# Tuning a minibinder for a DUF6078 family protein

The target is a DUF6078 family protein from Bacteroidaceae.

Target sequence: MITDFDYNELPTSYTLCLHEGCPRAAQCLRCALGLGVPAERTFIHILSPAAARRLAGDQCPHFRPIVKYSYARGIESLLRQLRSFPYDDAVWIKDKVYNFFGRWKYYEIKHGDRLVTPEEQAEIRKYFLKRGITAEPSFDERVEQFSFV

Starting binder: GLKDGIFDGDNDPDVKELLKHMSPDLIKLVRKFLKEQGVVKIRDNDSPEDIVMKLMMFVMKYGSPEQREEILKLIKKNDKKAYDALIEIAKKNQ

Backbone model:
Amino acid sequence: MITDFDYNELPTSYTLCLHEGCPRAAQCLRCALGLGVPAERTFIHILSPAAARRLAGDQCPHFRPIVKYSYARGIESLLRQLRSFPYDDAVWIKDKVYNFFGRWKYYEIKHGDRLVTPEEQAEIRKYFLKRGITAEPSFDERVEQFSFV
Amino acid sequence: GLKDGIFDGDNDPDVKELLKHMSPDLIKLVRKFLKEQGVVKIRDNDSPEDIVMKLMMFVMKYGSPEQREEILKLIKKNDKKAYDALIEIAKKNQ
């Protein structure tokens, strides 16, 4: 059971599971969070009870482990870091980052409204390395959080 | 040319164009509408530029067809030039 999770961080579209009888319930993020939903929450998305009973077990395609990942929030530090690089490298990296996320995700990341995943952080690091820069990309904040994908 | 964009912050030309036509009163109405829909995150300290960007995100990416139609009607009623600019931006980004 998860006792220190802030349900304001739960995306409204994330599917939970209420099947306590599932053999993997204690190890499943969907069930651990589903059983802890605050009484004030009016609506939640769940696996239908019939589907949850039918799919329960080692082969459930909806199983999600209870694992936190190291996300980053905010790229002001990254953009400032680019100013210390040779100009052509800074421009190239900035363009790659922008094109990788696209207009809307880039805006959300810049405003702290969207976290940068470990995989996305690794992609940015690849852009650094392609320009011969071995410094680690700098982000504004580290956030330990579950994956809701 | 000028490479100031990497270091100026992101001055979105569509935001600048649309904001030209949007009065403070219209910005207030849009902020209230977007906050009530709950689809895009609205912060108390969002600037008029932030509200315009989030309006574009709502209309072009995140809003439902019904939500998009409703906000477009609101904008058209309050400022036809703002409406026309937003429609042109949306067409350009299809």
């Amino acid at each position: 059971m998860i006792t220190d999770f802030d349900y304001n961080e739960l995306p409204t579209s994330y599917t939970l599971c209420l099947h306590e009888g599932c053999p993997r319930a204690a190890q499943c993020l969907r069930c651990a969070l589903g059983l802890g939903v605050p009484a004030e929450r009016t609506f939640i998305h769940i696996l239908s009870p019939a589907a949850a009973r039918r799919l329960a077990g080692d082969q459930c395609p909806h199983f999600r482990p209870i694992v936190k990942y190291s996300y980053a929030r905010g790229i002001e530090s990254l953009l400032r870091q680019l100013r210390s690089f040779p100009y052509d490298d800074a421009v190239w990296i900035k363009d790659k980052v922008y094109n990788f996320f696209g207009r809307w995700k880039y805006y959300e990341i810049k405003h702290g409204d969207r976290l940068v995943t470990p995989e996305e952080q690794a992609e940015i690091r690849k852009y650094f390395l392609k320009r011969g820069i071995t410094a680690e990309p700098s982000f504004d904040e580290r956030v330990e959080q579950f994956s809701f994908v | 040319g000028l490479k100031d964009g990497i270091f100026d912050g992101d001055n979105d030309p569509d935001v600048k164009e649309l904001l030209k036509h949007m009065s403070p009163d219209l910005i207030k109405l849009v902020r209230k509408f977007l906050k009530e829909q709950g689809v895009v995150k609205i912060r108390d300290n969002d600037s008029p530029e932030d509200i315009v960007m989030k309006l574009m995100m709502f209309v072009m990416k995140y809003g439902s067809p019904e939500q998009r139609e409703e906000i477009l009607k609101l904008i058209k009623k309050n400022d036809k030039k703002a409406y026309d600019a937003l429609i042109e931006i949306a067409k350009k980004n299809q």

All structures and outcomes here are computed rather than measured, with each effect judged by comparing predicted interfaces.

## 1. D4E/I6L/N93Y

In the starting binder, loop residue D4 grazes target Y87, and I6 rests against target A90, V91 and K94. N93, in the last helix, hydrogen-bonds to target R103. Predicted affinity holds steady, so the replacements are not kept.

Y93 preserves the hydrogen bond and lies against the arginine, while L6 makes only light contact and E4 nothing lasting. Gains and losses may cancel.

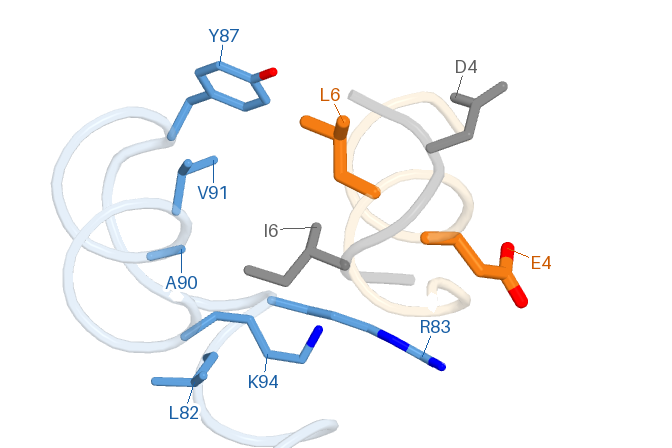
I6L and D4E near target Y87, A90, V91 and K94, with old side chains gray, new ones orange and target residues blue. Dashes in these pictures mark polar contacts in a single prediction; some don't hold up in repeat predictions, and the text doesn't count them.

## 2. K41R/M56Y/Y62A

Binder loop residue K41 brushes target D113. In helix 3, M56 leans on target W104, and Y62 meets target E108 through packing and a hydrogen bond. Predicted affinity falls sharply.

No reliable binding arrangement emerges. Alanine cannot supply tyrosine's ring or hydroxyl, a plausible cost, but any of the three replacements could contribute.

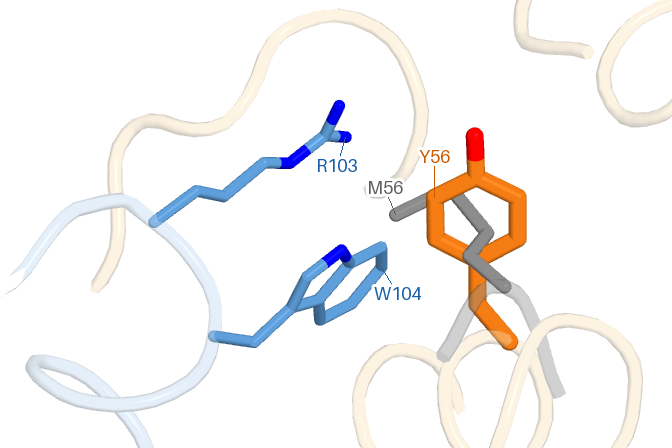
M56Y beside target R103 and W104.

## 3. G5H/N45S

Both binder positions lie in loops: G5 skims target K94, and N45 has no regular partner. The ranking hardly moves, and the starting binder stays in place. Neither new side chain settles on the target, which probably explains the indifference.

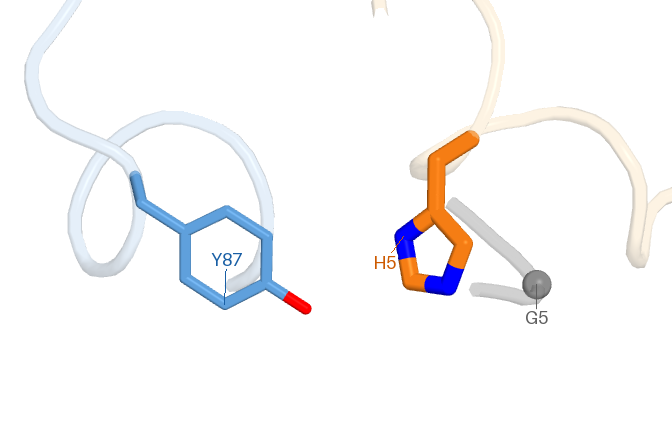
G5H near target Y87, with the old binder overlaid on the new pose.

## 4. R43K/M53W/K61M

Binder loop residue R43 forms a salt bridge with target D113. In helix 3, M53 and K61 touch target W104, with M53 also reaching target Y107. The set is expected neither to help nor hurt, and is dropped.

K43 keeps the bridge and hydrogen-bonds to the backbone of target H111. W53 and M61 retain the old packing, and W53 adds target R103. Each seems an adequate stand-in.

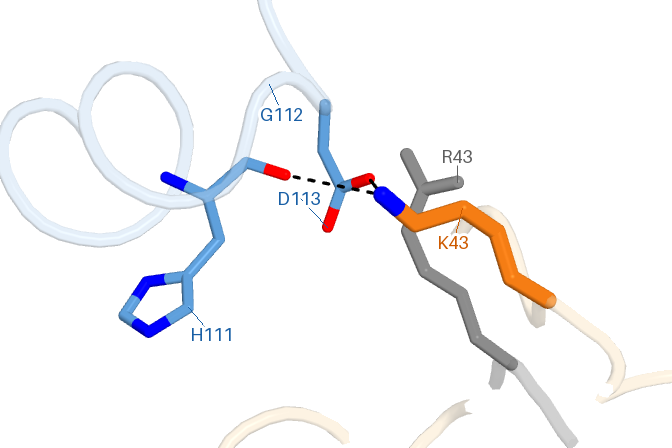
R43K with target H111, G112 and D113.

## 5. D4A/F7Y

In the binder's opening loop, D4 lightly touches target Y87 and F7 lies against target R83. This design ties with the start and is set aside. A4 finds no stable partner and Y7 packs as F7 did, so the extra hydroxyl apparently adds little.

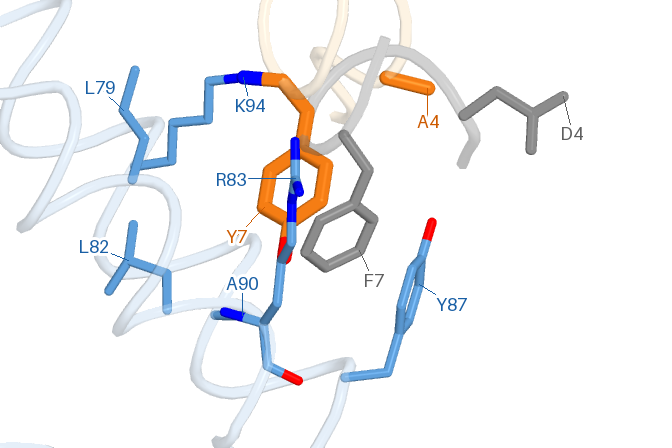
F7Y and D4A near target L82, R83 and Y87.

## 6. I6Y/D10L/D50L

Binder I6 contacts target A90, V91 and K94, while loop residue D10 pairs with target K94 and K110. D50, in helix 3, hydrogen-bonds to target Y107 and H111. The design ranks lower.

Both leucines find packing, and Y6 hydrogen-bonds to target D95. However, the aspartates' polar bonds disappear, as does packing between binder K54 and target Y107. These losses may outweigh several new contacts along the opening loop.

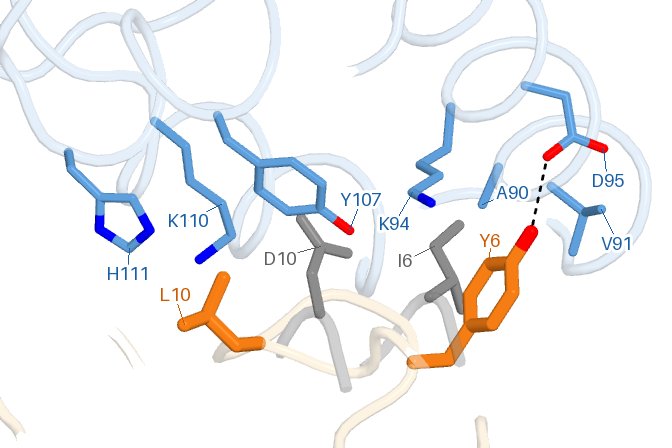
I6Y and D10L among target K94, D95, Y107, K110 and H111.

## 7. D4N/K61E

Binder D4 sits at the edge of target Y87, and K61 rests on target W104. Predicted affinity rises, making this the best design so far, and both replacements carry forward.

E61 keeps the tryptophan contact, N4 grazes target R83, and binder F7 gains target L82. Glutamate may suit the positive neighborhood of target R103 and K105 better than lysine does, though neither replacement is tested alone.

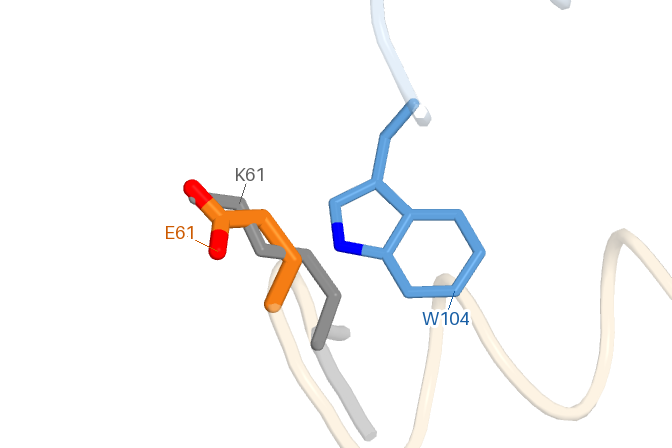
K61E beside target W104.

## 8. D12E/M56Y

Binder loop residue D12 makes a salt bridge to target R103, and M56 contacts target W104. Together, the replacements are expected to hurt.

Both contacts survive, and binder Y62 also reaches the tryptophan, but binder N93 loses its hydrogen bond to target R103. The longer acid or the bulkier ring may disturb the local fit.

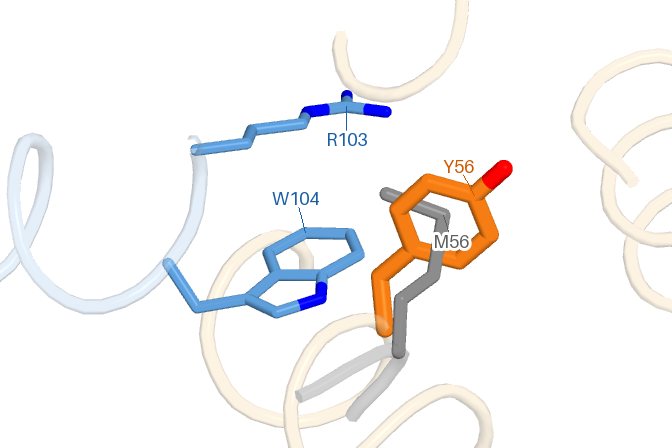
M56Y with target R103 and W104.

## 9. G5H/F7G/D10E

In the best design so far, G5 has no lasting contact, F7 nestles among target L82, R83, A90 and K94, and D10 pairs with target K110. Predicted affinity is little changed, so nothing is kept.

The binder shifts. G7 only brushes the target and E10 loses the salt bridge, but H5 packs against target K94 and Y98 and hydrogen-bonds to target D95, possibly compensating.

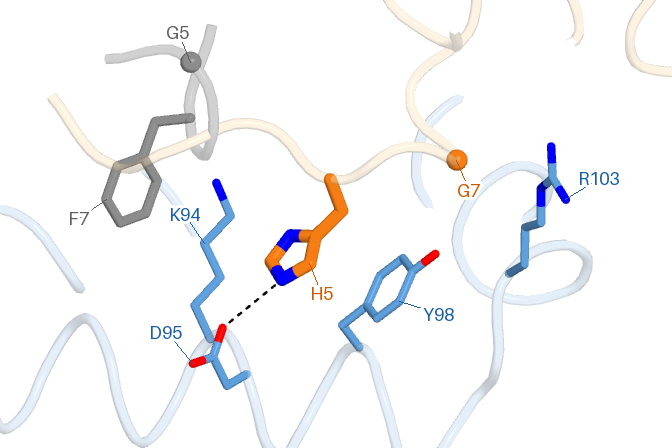
F7G and G5H near target K94, D95, Y98 and R103, with the old binder overlaid on the new pose.

## 10. I6D/M56E/M57H

Binder I6 touches target K94, M56 touches target W104, and its helix neighbor M57 spans target W104, Y107 and E108. This design ranks far lower.

The modelled complex is too uncertain to read. All three replacements trade hydrophobic side chains for charged or polar ones, which are probably costly to bury, especially against the target's aromatic rings.

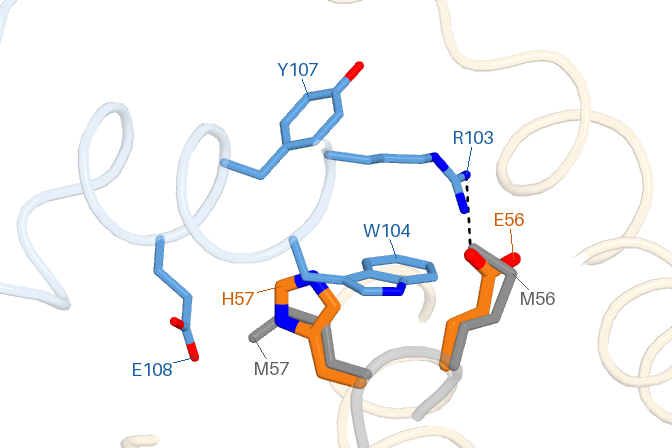
M57H and M56E by target W104, Y107 and E108.

## 11. F7W/D14W/D50Q

Binder F7 occupies the patch around target L82 and A90. D14, in helix 1, pairs with target R103, and D50 hydrogen-bonds to target Y107. Predicted affinity falls.

In a shifted pose, W7 touches target K94 and bonds through its backbone to target K110, while W14 and Q50 make only glancing contacts. Losing the aspartates' salt bridge and hydrogen bond is a likely cause.

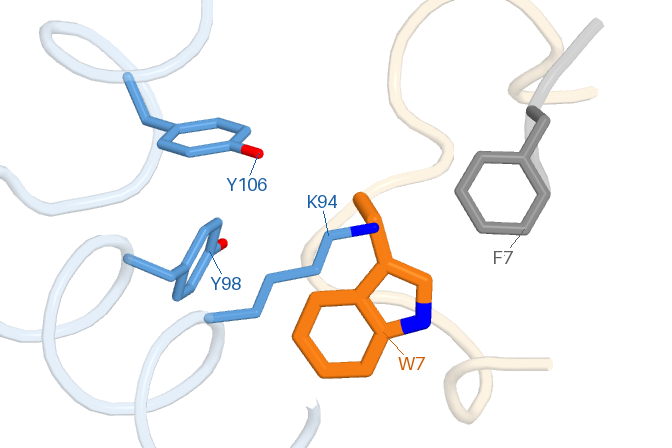
F7W near target K94, Y98 and Y106, with the old binder overlaid on the new pose.

## 12. G5H/F7G

Binder G5 lacks a steady partner, whereas F7 contacts target L82, R83, A90 and K94. The design ranks level with the best so far and is not adopted.

The binder moves, placing H5 against target D95 and Y98 while I6 leaves target K94. Design 9 differs only by D10E, so that replacement seems to matter little here.

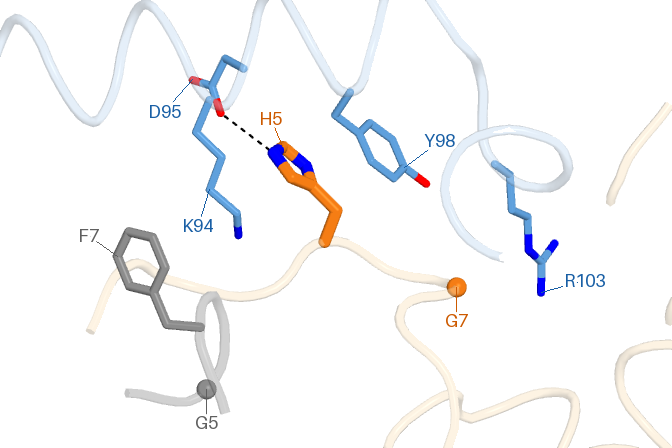
F7G and G5H by target K94, D95 and Y98, with the old binder superimposed on the new pose.

## 13. D10W/M53W/M57F

Binder D10 pairs with target K110, while M53 and M57 both lie against target W104 and Y107. The change is expected to hurt badly.

No dependable pose is found. M53W was tolerated in design 4, so suspicion falls on the other replacements or on crowding between rigid rings where flexible methionines used to fit.

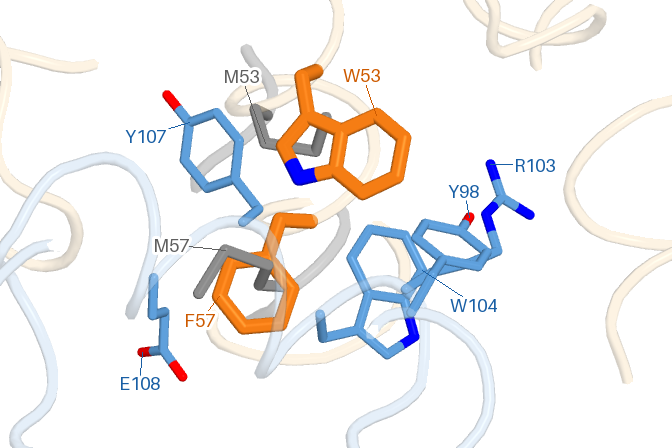
M53W and M57F near target W104, Y107 and E108.

## 14. D14Q/K41V/Y62E

Binder D14 bridges to target R103, K41 rests on target D113, and Y62 hydrogen-bonds to target E108. Predicted affinity falls steeply.

The binder cannot be placed with confidence. E62 would plausibly repel the target's glutamate, and Q14 cannot form a salt bridge, but the effects cannot be separated.

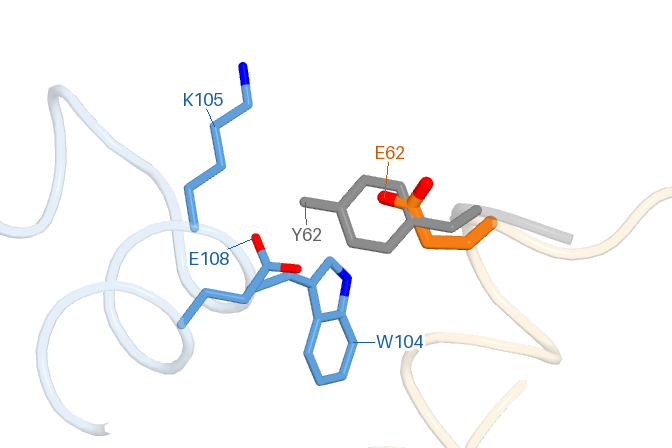
Y62E beside target W104, K105 and E108.

## 15. G1S/F7G

G1, at the binder's tip, has no stable contact, while F7 packs against target L82, R83, A90 and K94. The ranking stays about the same, and neither replacement is retained.

Neither new residue holds on to the target, and binder I6 loses target K94. The contacts do not explain why shedding this packing costs so little.

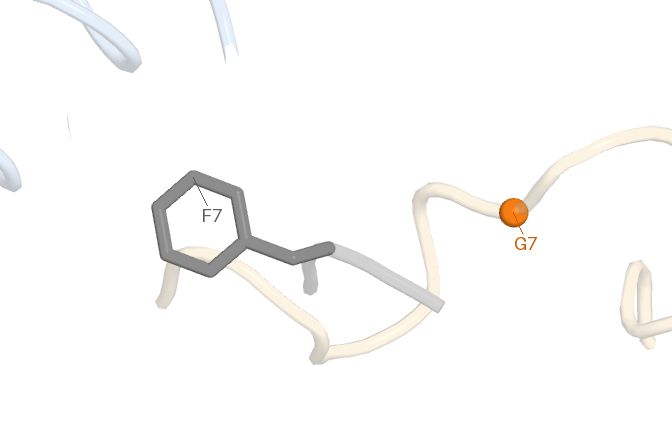
F7G with the old binder overlaid on the new pose and no target residue close enough to draw.

## 16. F7G/G9A/V52I

Binder F7 covers the patch around target L82 and A90, nearby G9 skims target K110, and V52 in helix 3 has no steady target contact. This design ranks higher and becomes the best so far, with all three replacements kept.

The pose shifts, although the new residues touch the target lightly at most. Binder L2 gains target A90, while I6 swaps target K94 for Y98 and makes a backbone hydrogen bond to target K110. Earlier designs containing F7G brought no gain, so G9A, V52I or the combination may help the loop settle.

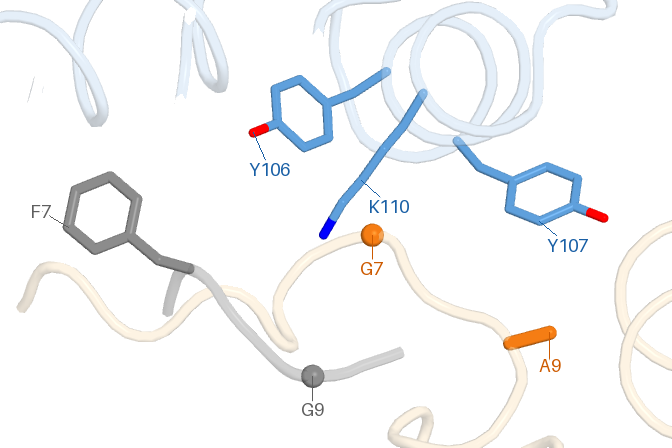
F7G and G9A near target Y106, Y107 and K110, with the old binder superimposed on the new pose.

## 17. K41R/E61D

Binder K41 touches target D113 but lies near the like charge of target R73, and E61 contacts target W104. Predicted affinity barely changes, so the pair is dropped.

D61 preserves both charge and packing. R41 adds a salt bridge to target E9, though repulsion from target R73 may limit its value.

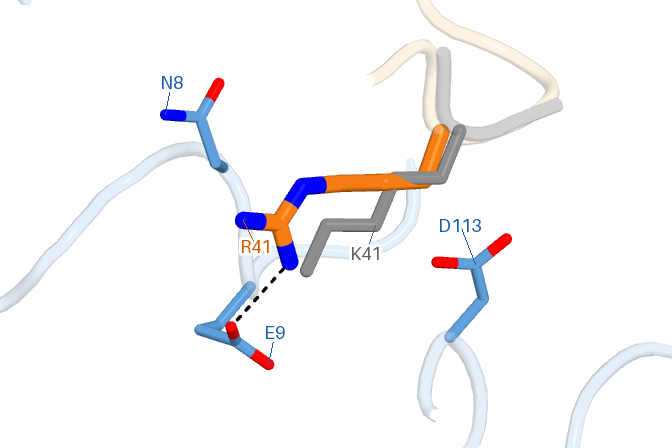
K41R with target N8, E9 and D113.

## The best design overall

Design 16 finishes on top. It carries D4N/F7G/G9A/V52I/K61E, ranks far higher than the start and has a confidently predicted interface.

Final binder: GLKNGIGDADNDPDVKELLKHMSPDLIKLVRKFLKEQGVVKIRDNDSPEDIIMKLMMFVMEYGSPEQREEILKLIKKNDKKAYDALIEIAKKNQ

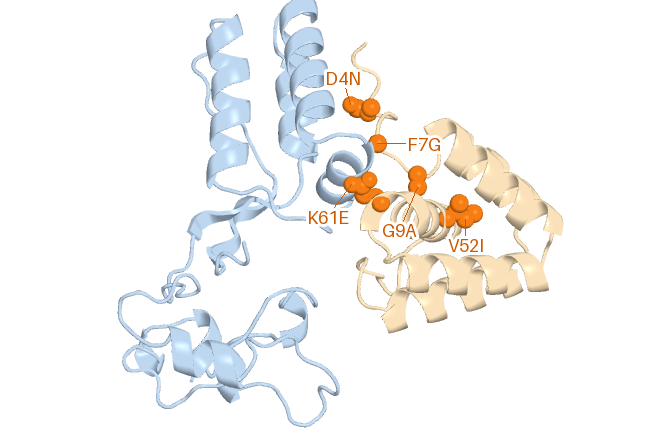
The final complex, with the target pale blue, the binder pale orange and side chains that differ from the start as orange spheres.

## What this target wants from a binder

The predictions favor a helix that lays flexible hydrophobic side chains over target W104 and Y107, here binder M53, M56, M57 and M60. Beside them, binder Y62 offers a ring and hydroxyl to target E108, and position 61 accepts either acid.

Around that core, they favor complementary polar groups: binder D12, D14 and N93 for target R103, binder D50 for target Y107, and positive side chains at binder 43 and 54 for target D113. The opening loop is more forgiving. In its best modelled form, positions 7 and 9 are small, L2 and I6 supply hydrophobic packing, and D8 pairs with target K110.

The predictions disfavor designs that put polar or aromatic residues at binder 56 or 57, remove Y62, or give up the acids at 14 or 50. Each of those changes came with others, so they are warnings about combinations rather than verdicts on single residues.